# Design review of an antibody Fv against a core-binding domain protein

The target was the core-binding (CB) domain-containing protein from Caldanaerobacter subterraneus.

Target sequence: MSKIRNISSITAKTVIDMKALLEEFLLVKEADRLSPRTLKDYRYHIEKFIEFLGLNYPTYQQIRIALLKYLSASSSFSVNSF

Starting Fv, numbered sequentially along each chain: VH: QVQLVQSGAEVKKPGSSVKVSCKASGYTFTNHFTHWVRQAPGQGLEWMGWIYPRYGSTQYNEKFKGRVTITADKSTSTAYMELSSLRSEDTAVYYCARSGNGSLYWGQGTTVTVSS VL: DIQMTQSPSSLSASVGDRVTITCKASQNVGRFLAWYQQKPGKAPKSLISSASILQSGVPSRFSGSGSGTDFTLTISSLQPEDFATYFCQQDNDPTPTFGQGTKVEIK

Backbone model:
């Protein structure tokens, strides 16, 4: 049994816990002293994207494809965010 | 195929509570926000709140200030809205609605009449 | 909260008329705006999402335009089944809000 997995193989198969990522993101932003209103806005918009994605444990590529589709459908959304 | 089926009409006295159910089918219930919106006779639409059942997050219209509670039972794919301390001005049709694709998809409505 | 104001509150029109309904937001909502049709005694029905995207099964005579604060719903040739009340709704922030509605009646 191989003790060391190939790095590129690990990265391609790695799933992302979207709930954990959301909560970590908000914790970092709270530590940056963002207002409760701004944190609520971030949570809402990220949960709306997760609703669109429909997956709780996507791969990186699934997130990327979904984000491109989401931004296409809501062109003003991407401009407002960054 | 997507359906939201609400519980039947209710007649209530002032000061009591009402709990309306919304049974979802034809989609993955936990993947979508469920909203509650009411409409008094001859009036417009008034948003009451939402729940995102996947994470249990909620948001409420401050107008109702603790009189409204929105819950979800994931095992039955059913959302609930409870409104307490009822007043005559709470007489309305209460709708649940699933969010998705930038829009809302509505249940049939539940008439709640509050009269002394 | 973002206030949504529709104009007009009501209008009378004949079959075949071009009908235009406007919706103004009190602050920038980007393209996070939906339109609904409601007939008496029935739940609202989704017409348009993201300001301009027609929903499945909605006739092509319906169109939406705008972004930011000013939005328009247009019915290019009014049909008998289009006599209803129309609502706009913003979805830009965690507290969605609706316009007061526009009733389209037979002249």
């Amino acid at each position: 049994m191989s003790k060391i997995r190939n790095i590129s193989s690990i990265t391609a198969k790695t799933v992302i816990d979207m709930k954990a990522l959301l909560e970590e993101f908000l914790l970092v932003k709270e530590a940056d002293r963002l207002s409760p209103r701004t944190l609520k806005d971030y949570r809402y918009h990220i949960e709306k994207f997760i609703e669109f994605l429909g997956l709780n444990y996507p791969t990186y590529q699934q997130i990327r494809i979904a984000l491109l589709k989401y931004l296409s459908a809501s062109s003003s959304f991407s401009v407002n965010s960054f | 195929q997507v359906q939201l089926v609400q519980s039947g009409a209710e007649v209530k006295k002032p000061g009591s509570s009402v709990k309306v159910s919304c049974k979802a089918s034809g989609y993955t219930f936990t993947n979508h926000f469920t909203h509650w919106v009411r409409q008094a006779p001859g009036q417009g639409l008034e948003w009451m709140g939402w729940i995102y059942p996947r994470y249990g997050s909620t948001q409420y219209n401050e107008k109702f200030k603790g009189r409204v509670t929105i819950t979800a039972d994931k095992s039955t794919s059913t959302a609930y809205m409870e409104l307490s301390s009822l007043r005559s001005e709470d007489t309305a049709v209460y709708y649940c609605a699933r969010s998705g694709n930038g829009s809302l998809y509505w249940g049939q409505g539940t008439t709640v009449t509050v009269s002394s | 909260d973002i206030q949504m104001t529709q104009s007009p509150s009501s209008l009378s029109a004949s079959v075949g008329d071009r009908v235009t309904i406007t919706c103004k937001a009190s602050q920038n909502v980007g393209r996070f705006l939906a339109w609904y049709q409601q007939k008496p005694g029935k739940a609202p029905k989704s017409l348009i999402s993201s300001a301009s995207i027609l929903q499945s099964g909605v006739p092509s005579r319906f169109s939406g335009s705008g972004s930011g604060t000013d939005f328009t719903l247009t019915i290019s040739s009014l049909q008998p089944e289009d006599f209803a009340t129309y609502f706009c709704q913003q979805d830009n922030d965690p507290t969605p809000t609706f316009g007061q509605g526009t009733k389209v009646e037979i002249k």

Nothing was measured at the bench: all structures and effects on binding described here were computed.

## The heavy-chain loops around target E47 and E51

Variant 1 combined heavy-chain N to Y at position 31 and Y to V at position 52 with light-chain S to N at position 50. It was predicted to be severely damaging relative to the starting design, which served as the parent. Heavy-chain Y52 in CDR-H2 had rested against target E47, while the other two residues only grazed the target. The variant could not be placed reliably, so its contacts were unknown, but a short, branched valine may have failed to reach E47.

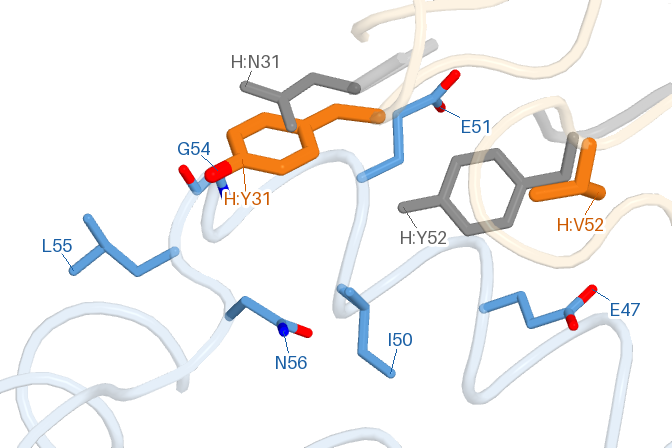
Heavy-chain Y to V at position 52 and N to Y at position 31, overlaid on the parent's pose near target E47, E51 and G54, with old side chains gray, new ones orange and target residues blue. Here and below, any dashes link polar atoms that lie close in one sampled model; the text follows the consensus of the predictions, so the two can differ.

Variant 2, heavy-chain S to Y at position 99 with light-chain F to H at position 32, gave a predicted loss. In CDR-H3, the serine's hydrogen bond to target E51 gave way to tyrosine packing against K48 and E51. The CDR-L1 histidine, like the phenylalanine before it, made only glancing contact. Added contacts elsewhere did not compensate, and the tyrosine may have been too bulky so near the target helix.

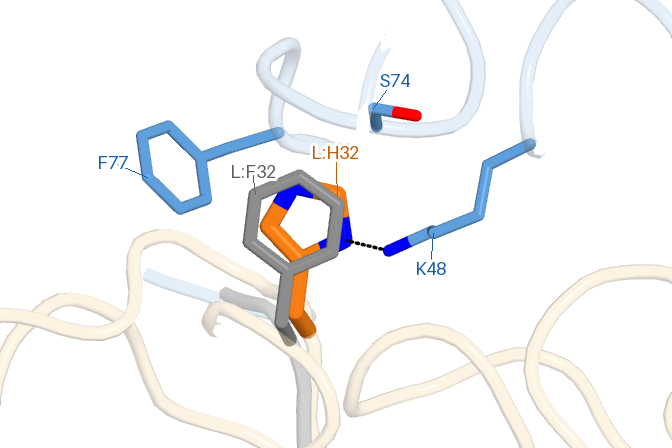
Light-chain F to H at position 32, near target K48, S74 and F77.

Variant 3 paired heavy-chain N to Y at position 31 with Y to I at position 52, and the predicted loss was large. No dependable binding mode emerged. As in variant 1, a beta-branched residue replaced the ring lying against target E47 and a large ring entered CDR-H1 near target G54, so the two effects could not be separated.

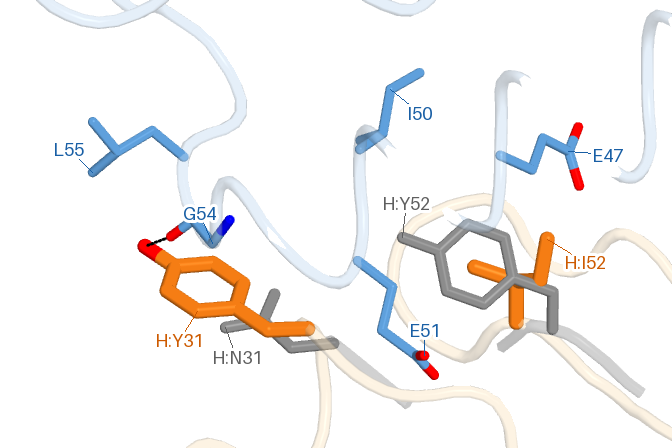
Heavy-chain N to Y at position 31 and Y to I at position 52, near target E47, E51 and G54.

Variant 4 made three heavy-chain mutations: Y to F at position 55, S to E at position 57 and S to R at position 99. Together they were predicted to be highly damaging. The original residues had hydrogen-bonded to target N56, E47 and E51, respectively. The new complex was too uncertain to read, but phenylalanine lacks tyrosine's hydroxyl, and the glutamate probably brought a repelling charge toward E47.

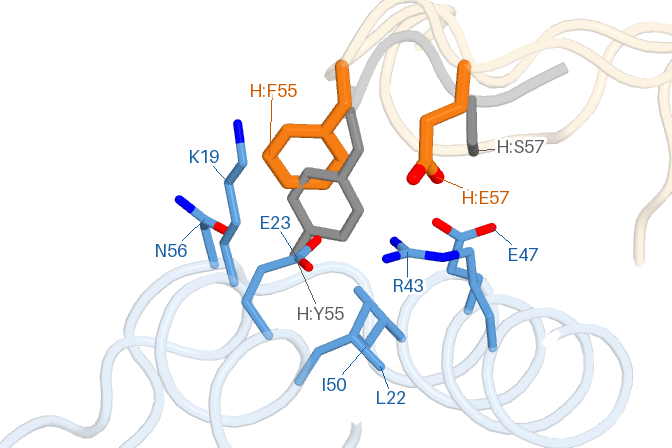
Heavy-chain Y to F at position 55 and S to E at position 57, overlaid on the parent's pose near target K19, E47 and N56.

In variant 5, heavy-chain R to Y at position 54 and light-chain P to E at position 94 produced a large predicted loss. The arginine had only brushed target I50 and N56, whereas the CDR-L3 proline had packed against D41 and Y44. Glutamate could have loosened that loop and repelled D41, though there was no trustworthy pose to confirm it.

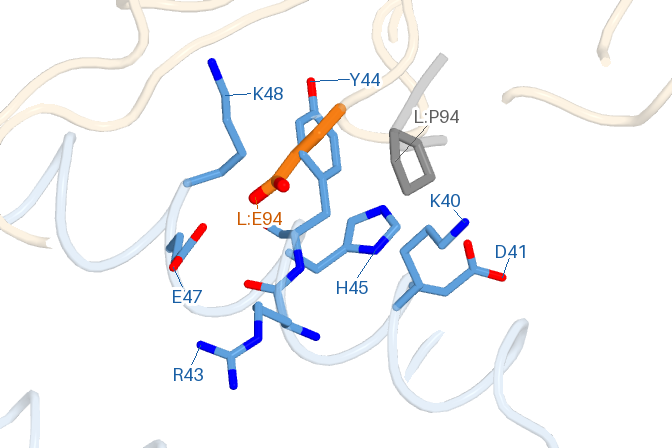
Light-chain P to E at position 94, overlaid on the parent's pose near target D41 and Y44.

Variant 6 carried heavy-chain Y to M at position 52 and R to G at position 54, plus light-chain N to K at position 92. It was predicted to be advantageous and became the parent. Methionine preserved the packing against target E47, glycine lay loosely near K19, and heavy-chain N31 gained a hydrogen bond to target N56. Light-chain position 92 lost its backbone hydrogen bond to target H45. A slimmer CDR-H2 may have settled more comfortably, but no single mutation could be credited.

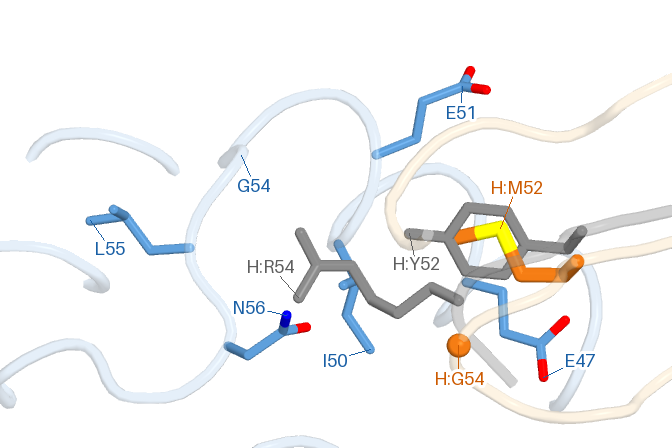
Heavy-chain Y to M at position 52 and R to G at position 54, near target E47, I50 and N56.

Variant 7, heavy-chain G to Q at position 54 and T to D at position 58, was predicted to be tolerated, with too little change to replace the parent. Glutamine packed against target N56, while aspartate lost the threonine's faint contact with K40. Further contacts formed with target E51 and K40 but brought no net benefit, suggesting that these two CDR-H2 positions had some latitude.

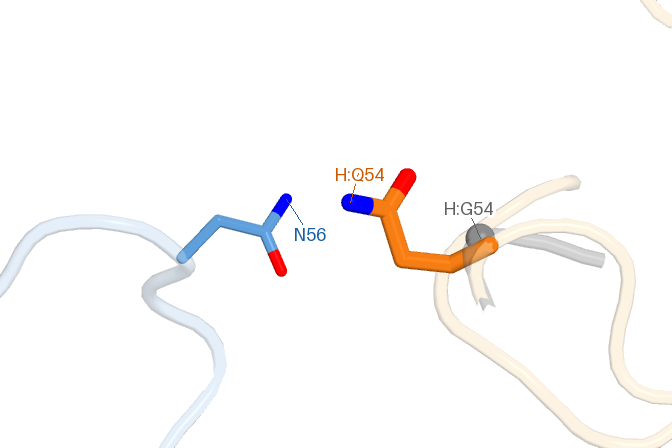
Heavy-chain G to Q at position 54, beside target N56.

## The helix face from target Y44 to E51

Variant 8 introduced heavy-chain H to S at position 32 and S to R at position 99, with light-chain K to L at position 92. A large predicted loss followed. Both heavy-chain residues had engaged target E51, by packing and hydrogen bonding respectively, while the lysine was peripheral. Arginine might seem a natural partner for E51, yet neither variant containing it at position 99 yielded a credible complex. Its bulk, or the nearby positive charge of target K48, may have interfered.

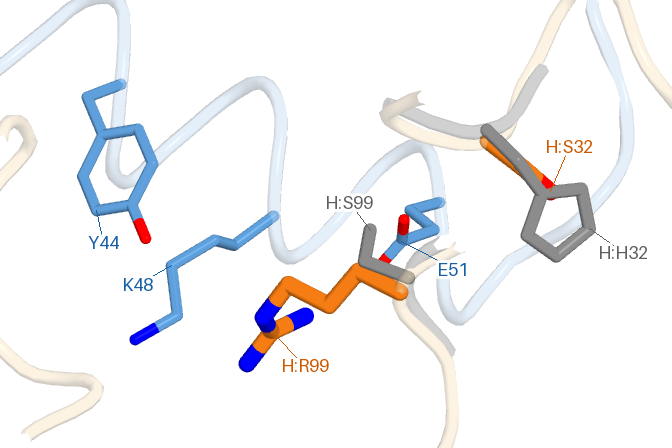
Heavy-chain S to R at position 99 and H to S at position 32, near target Y44, K48 and E51.

Variant 9, heavy-chain F to A at position 33 with light-chain R to F at position 31, was predicted to be strongly damaging. Heavy-chain F33 in CDR-H1 had lain across target Y44, E47, K48 and E51, with its backbone hydrogen-bonded to E51. The light-chain arginine had no consistent contact in this parent. The variant's placement was unresolved, but removal of the ring covering the helix face seemed the likelier cause.

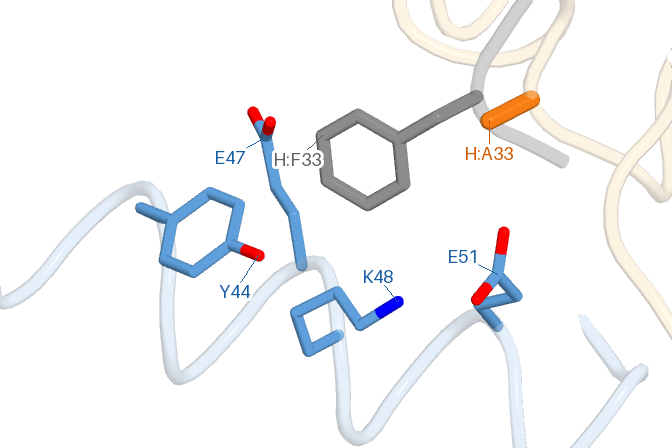
Heavy-chain F to A at position 33, overlaid on the parent's pose against target Y44, E47, K48 and E51.

Heavy-chain S to G at position 99 and light-chain P to V at position 96 gave variant 10 a predicted gain, and both were carried forward. Glycine gave up the hydrogen bond to target E51, and valine just reached Y44, which the proline had not engaged. Elsewhere, light-chain F32 packed against target H45 and K48 and heavy-chain Q59 hydrogen-bonded to target K40, although heavy-chain Y55 left target E47. Extra room or loop flexibility may have been worth more than the serine's bond.

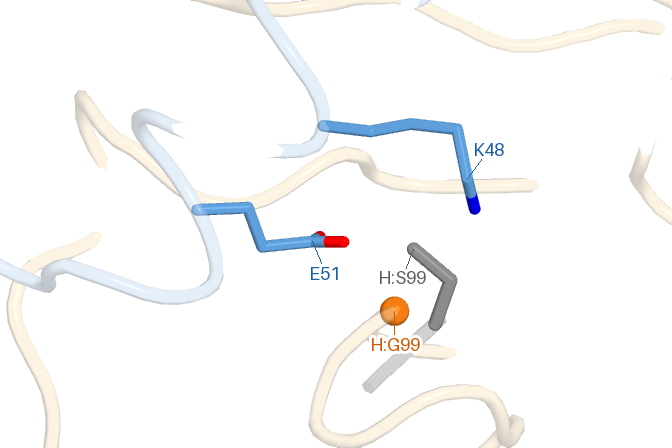
Heavy-chain S to G at position 99, near target K48 and E51.

## The polar surroundings, from target K19 and N56 to R37

Variant 11 changed heavy-chain N to D at position 31 and Y to R at position 55, for a large predicted loss. The asparagine had hydrogen-bonded to the backbone of target G54, and the tyrosine had packed against K19 and I50 while bonding to N56. Aspartate now formed a salt bridge with target K19, and arginine bridged to E23 and E47 but came close to the like charge of R43. The binder shifted, breaking the bond from heavy-chain S57 to target E47, among others. The new ion pairs apparently could not replace the original fit.

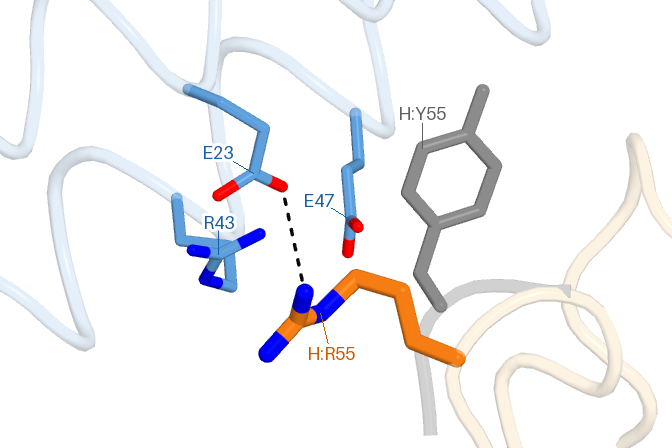
Heavy-chain Y to R at position 55, near target E23, R43 and E47, with the parent overlaid on the new pose.

Variant 12 joined heavy-chain M to N at position 52 with light-chain D to W at position 93 and was predicted to be very damaging. Asparagine lost the packing against target E47. Tryptophan packed against target Y44, at the cost of the aspartate's salt bridge to R37 and backbone bond to Y44. The binder moved, and hydrogen bonds to target N56 and K40 disappeared. Any relief from removing a negative charge near target D41 was apparently outweighed.

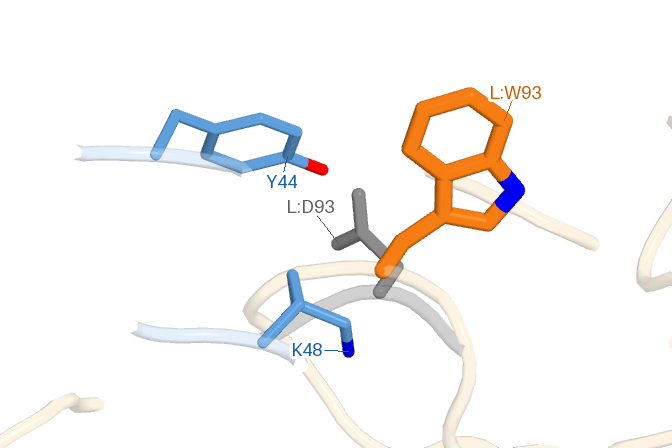
Light-chain D to W at position 93, near target Y44 and K48, with the parent overlaid on the new pose.

Variant 13, heavy-chain T to E at position 58 and G to N at position 100, was predicted to be advantageous and took over as the parent. Direct contacts did not explain this: position 58 stayed clear of the target, and position 100 still only skimmed target E51. However, heavy-chain Y55 gained packing against target M18, as did heavy-chain N101 against target F52, so the effect may have worked through loop shape.

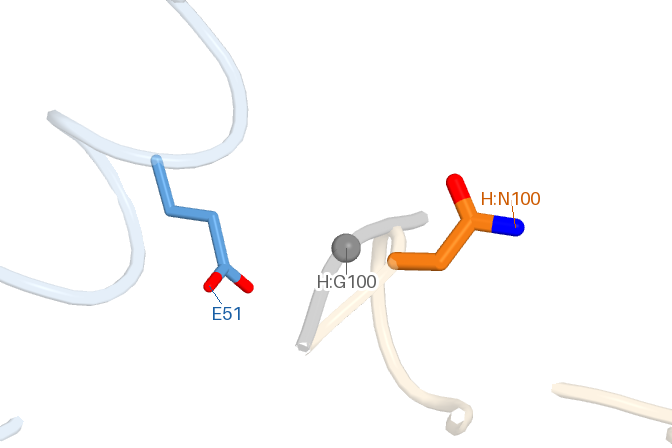
Heavy-chain G to N at position 100, beside target E51.

For variant 14, heavy-chain G to E at position 54 and light-chain V to M at position 96, the prediction was a loss. Position 54 went from a faint contact with target K19 to a backbone hydrogen bond, but heavy-chain T30 lost its bond to target N56. Methionine also lost the valine's slight contact with target Y44. Either change could have been responsible.

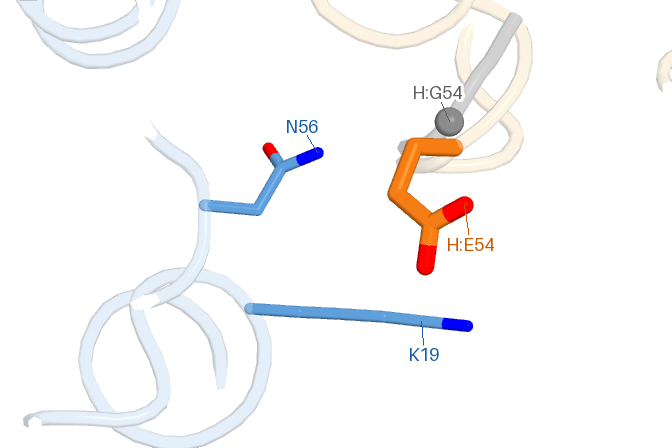
Heavy-chain G to E at position 54, near target K19 and N56.

## CDR-H2 at target E47 and the light-chain edge at target S74

Variant 15 combined heavy-chain S to L at position 57 with light-chain S to T at position 50, and was predicted to be severely damaging. The heavy-chain serine had hydrogen-bonded to target E47, and the CDR-L2 serine had sat against S74. No reliable arrangement was found. Leucine cannot supply that hydrogen bond and would put a greasy group beside a carboxylate, making it the more plausible cause.

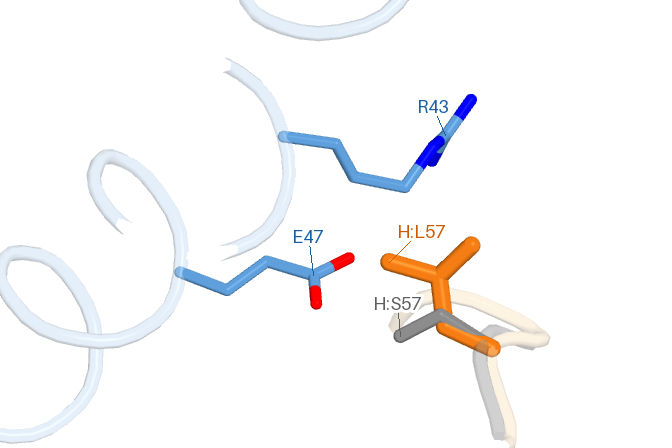
Heavy-chain S to L at position 57, overlaid on the parent's pose near target R43 and E47.

Variant 16 carried heavy-chain S to D at position 57, with light-chain S to L at position 50 and V to A at position 96. The predicted loss was again large. Aspartate packed against target R43 and E47, but placed a like charge beside E47 where there had been a hydrogen bond. Leucine exchanged packing against target S74 for a marginal contact with A73, and alanine fell short of Y44. Repulsion and thinner light-chain packing probably both contributed.

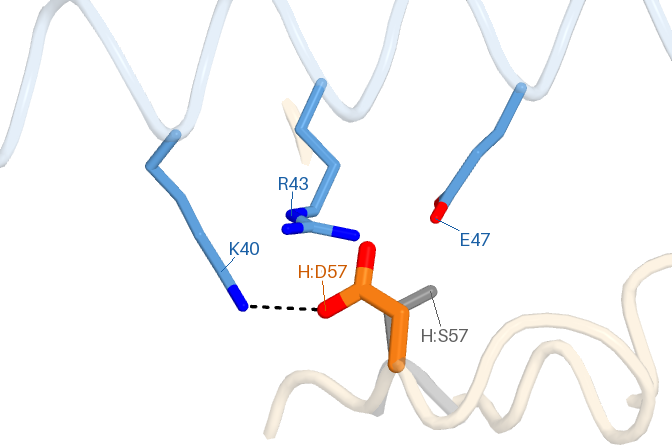
Heavy-chain S to D at position 57, near target K40, R43 and E47.

In variant 17, heavy-chain Y to T at position 55 accompanied light-chain G to E at position 30 and R to F at position 31. The set was predicted to be damaging. Threonine hydrogen-bonded to target E47 but gave up the tyrosine's reach across M18, K19, I50 and N56. Heavy-chain T30 and N31 also lost contacts with the target loop at G54 and N56. The two light-chain positions made little or no contact before or after, which pointed toward the missing tyrosine.

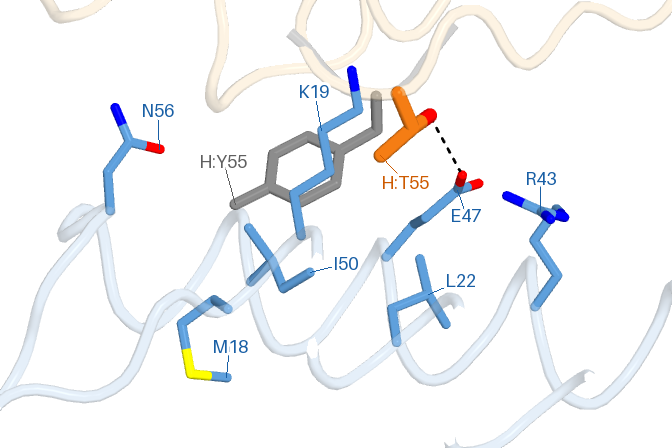
Heavy-chain Y to T at position 55, near target M18, K19, E47, I50 and N56.

Variant 18 reverted heavy-chain N to G at position 100 and added light-chain F to Y at position 32 and S to E at position 50. It brought a large predicted loss. In the parent, the asparagine had grazed target E51, the phenylalanine had packed against H45 and K48, and the serine against S74. The variant had no well-defined pose. An added hydroxyl or a longer, charged side chain may have fitted poorly, and the reversion may have undone some of the earlier gain.

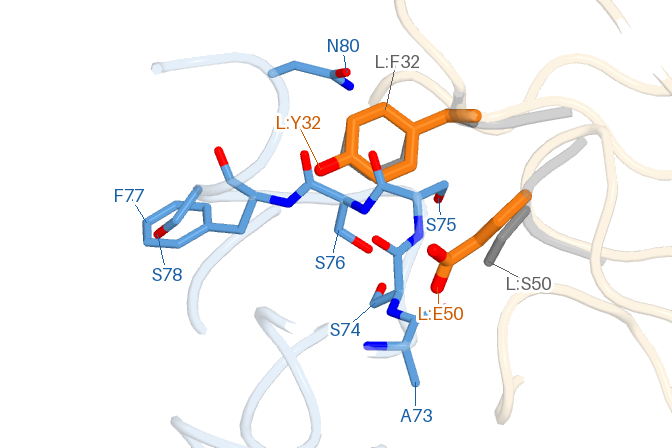
Light-chain F to Y at position 32 and S to E at position 50, overlaid on the parent's pose near target A73, S74 and F77.

## The whole interface

The best design overall was variant 13, a large predicted gain over the start with a confidently modelled interface. It retained the mutations of variants 6, 10 and 13, giving heavy-chain M52, G54, E58, G99 and N100, and light-chain K92 and V96.

Final sequence: VH: QVQLVQSGAEVKKPGSSVKVSCKASGYTFTNHFTHWVRQAPGQGLEWMGWIMPGYGSEQYNEKFKGRVTITADKSTSTAYMELSSLRSEDTAVYYCARGNNGSLYWGQGTTVTVSS VL: DIQMTQSPSSLSASVGDRVTITCKASQNVGRFLAWYQQKPGKAPKSLISSASILQSGVPSRFSGSGSGTDFTLTISSLQPEDFATYFCQQDKDPTVTFGQGTKVEIK

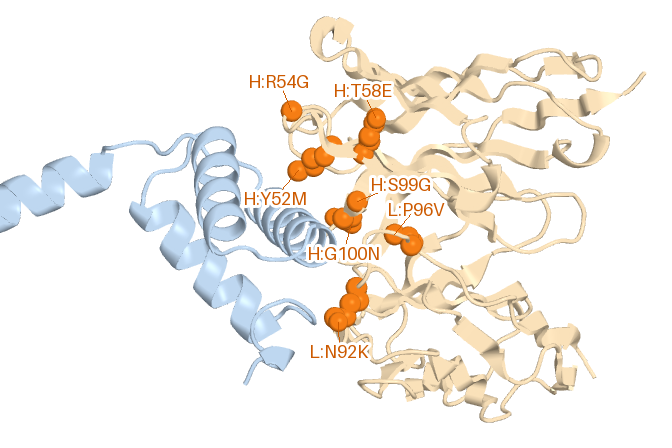
The final complex, with the target pale blue, the binder pale orange and side chains that differ from the start shown as orange spheres.

Because every variant carried several mutations, preferences at individual positions remained inferences. The predictions favored aromatic cover over the target helix from K40 to E51: heavy-chain F33 at the center, heavy-chain W50 against target Y44, and light-chain F32 against target H45 and K48, with light-chain P94 packed alongside. Polar contacts framed this patch, notably the small hydroxyl of heavy-chain S57 at target E47, the amide of heavy-chain Q59 at target K40, and the carboxylate of light-chain D91 at target K48.

They also favored tyrosine at heavy-chain position 55, spanning target M18, K19 and I50 and holding target N56 together with heavy-chain T30 and N31. A flexible hydrophobic side chain suited heavy-chain position 52, glycine suited heavy-chain position 99, and the preferred light chain had serine at position 50 and valine at position 96.

The predictions argued against bulk at heavy-chain position 99, beta-branched or short polar residues at heavy-chain position 52, acidic or greasy residues at heavy-chain position 57, and removal of the rings at heavy-chain positions 33 and 55. New salt bridges that came with a shifted binder were disfavored too. The predicted gains all came from variants that left those two rings and heavy-chain S57 in place and adjusted the loops around them.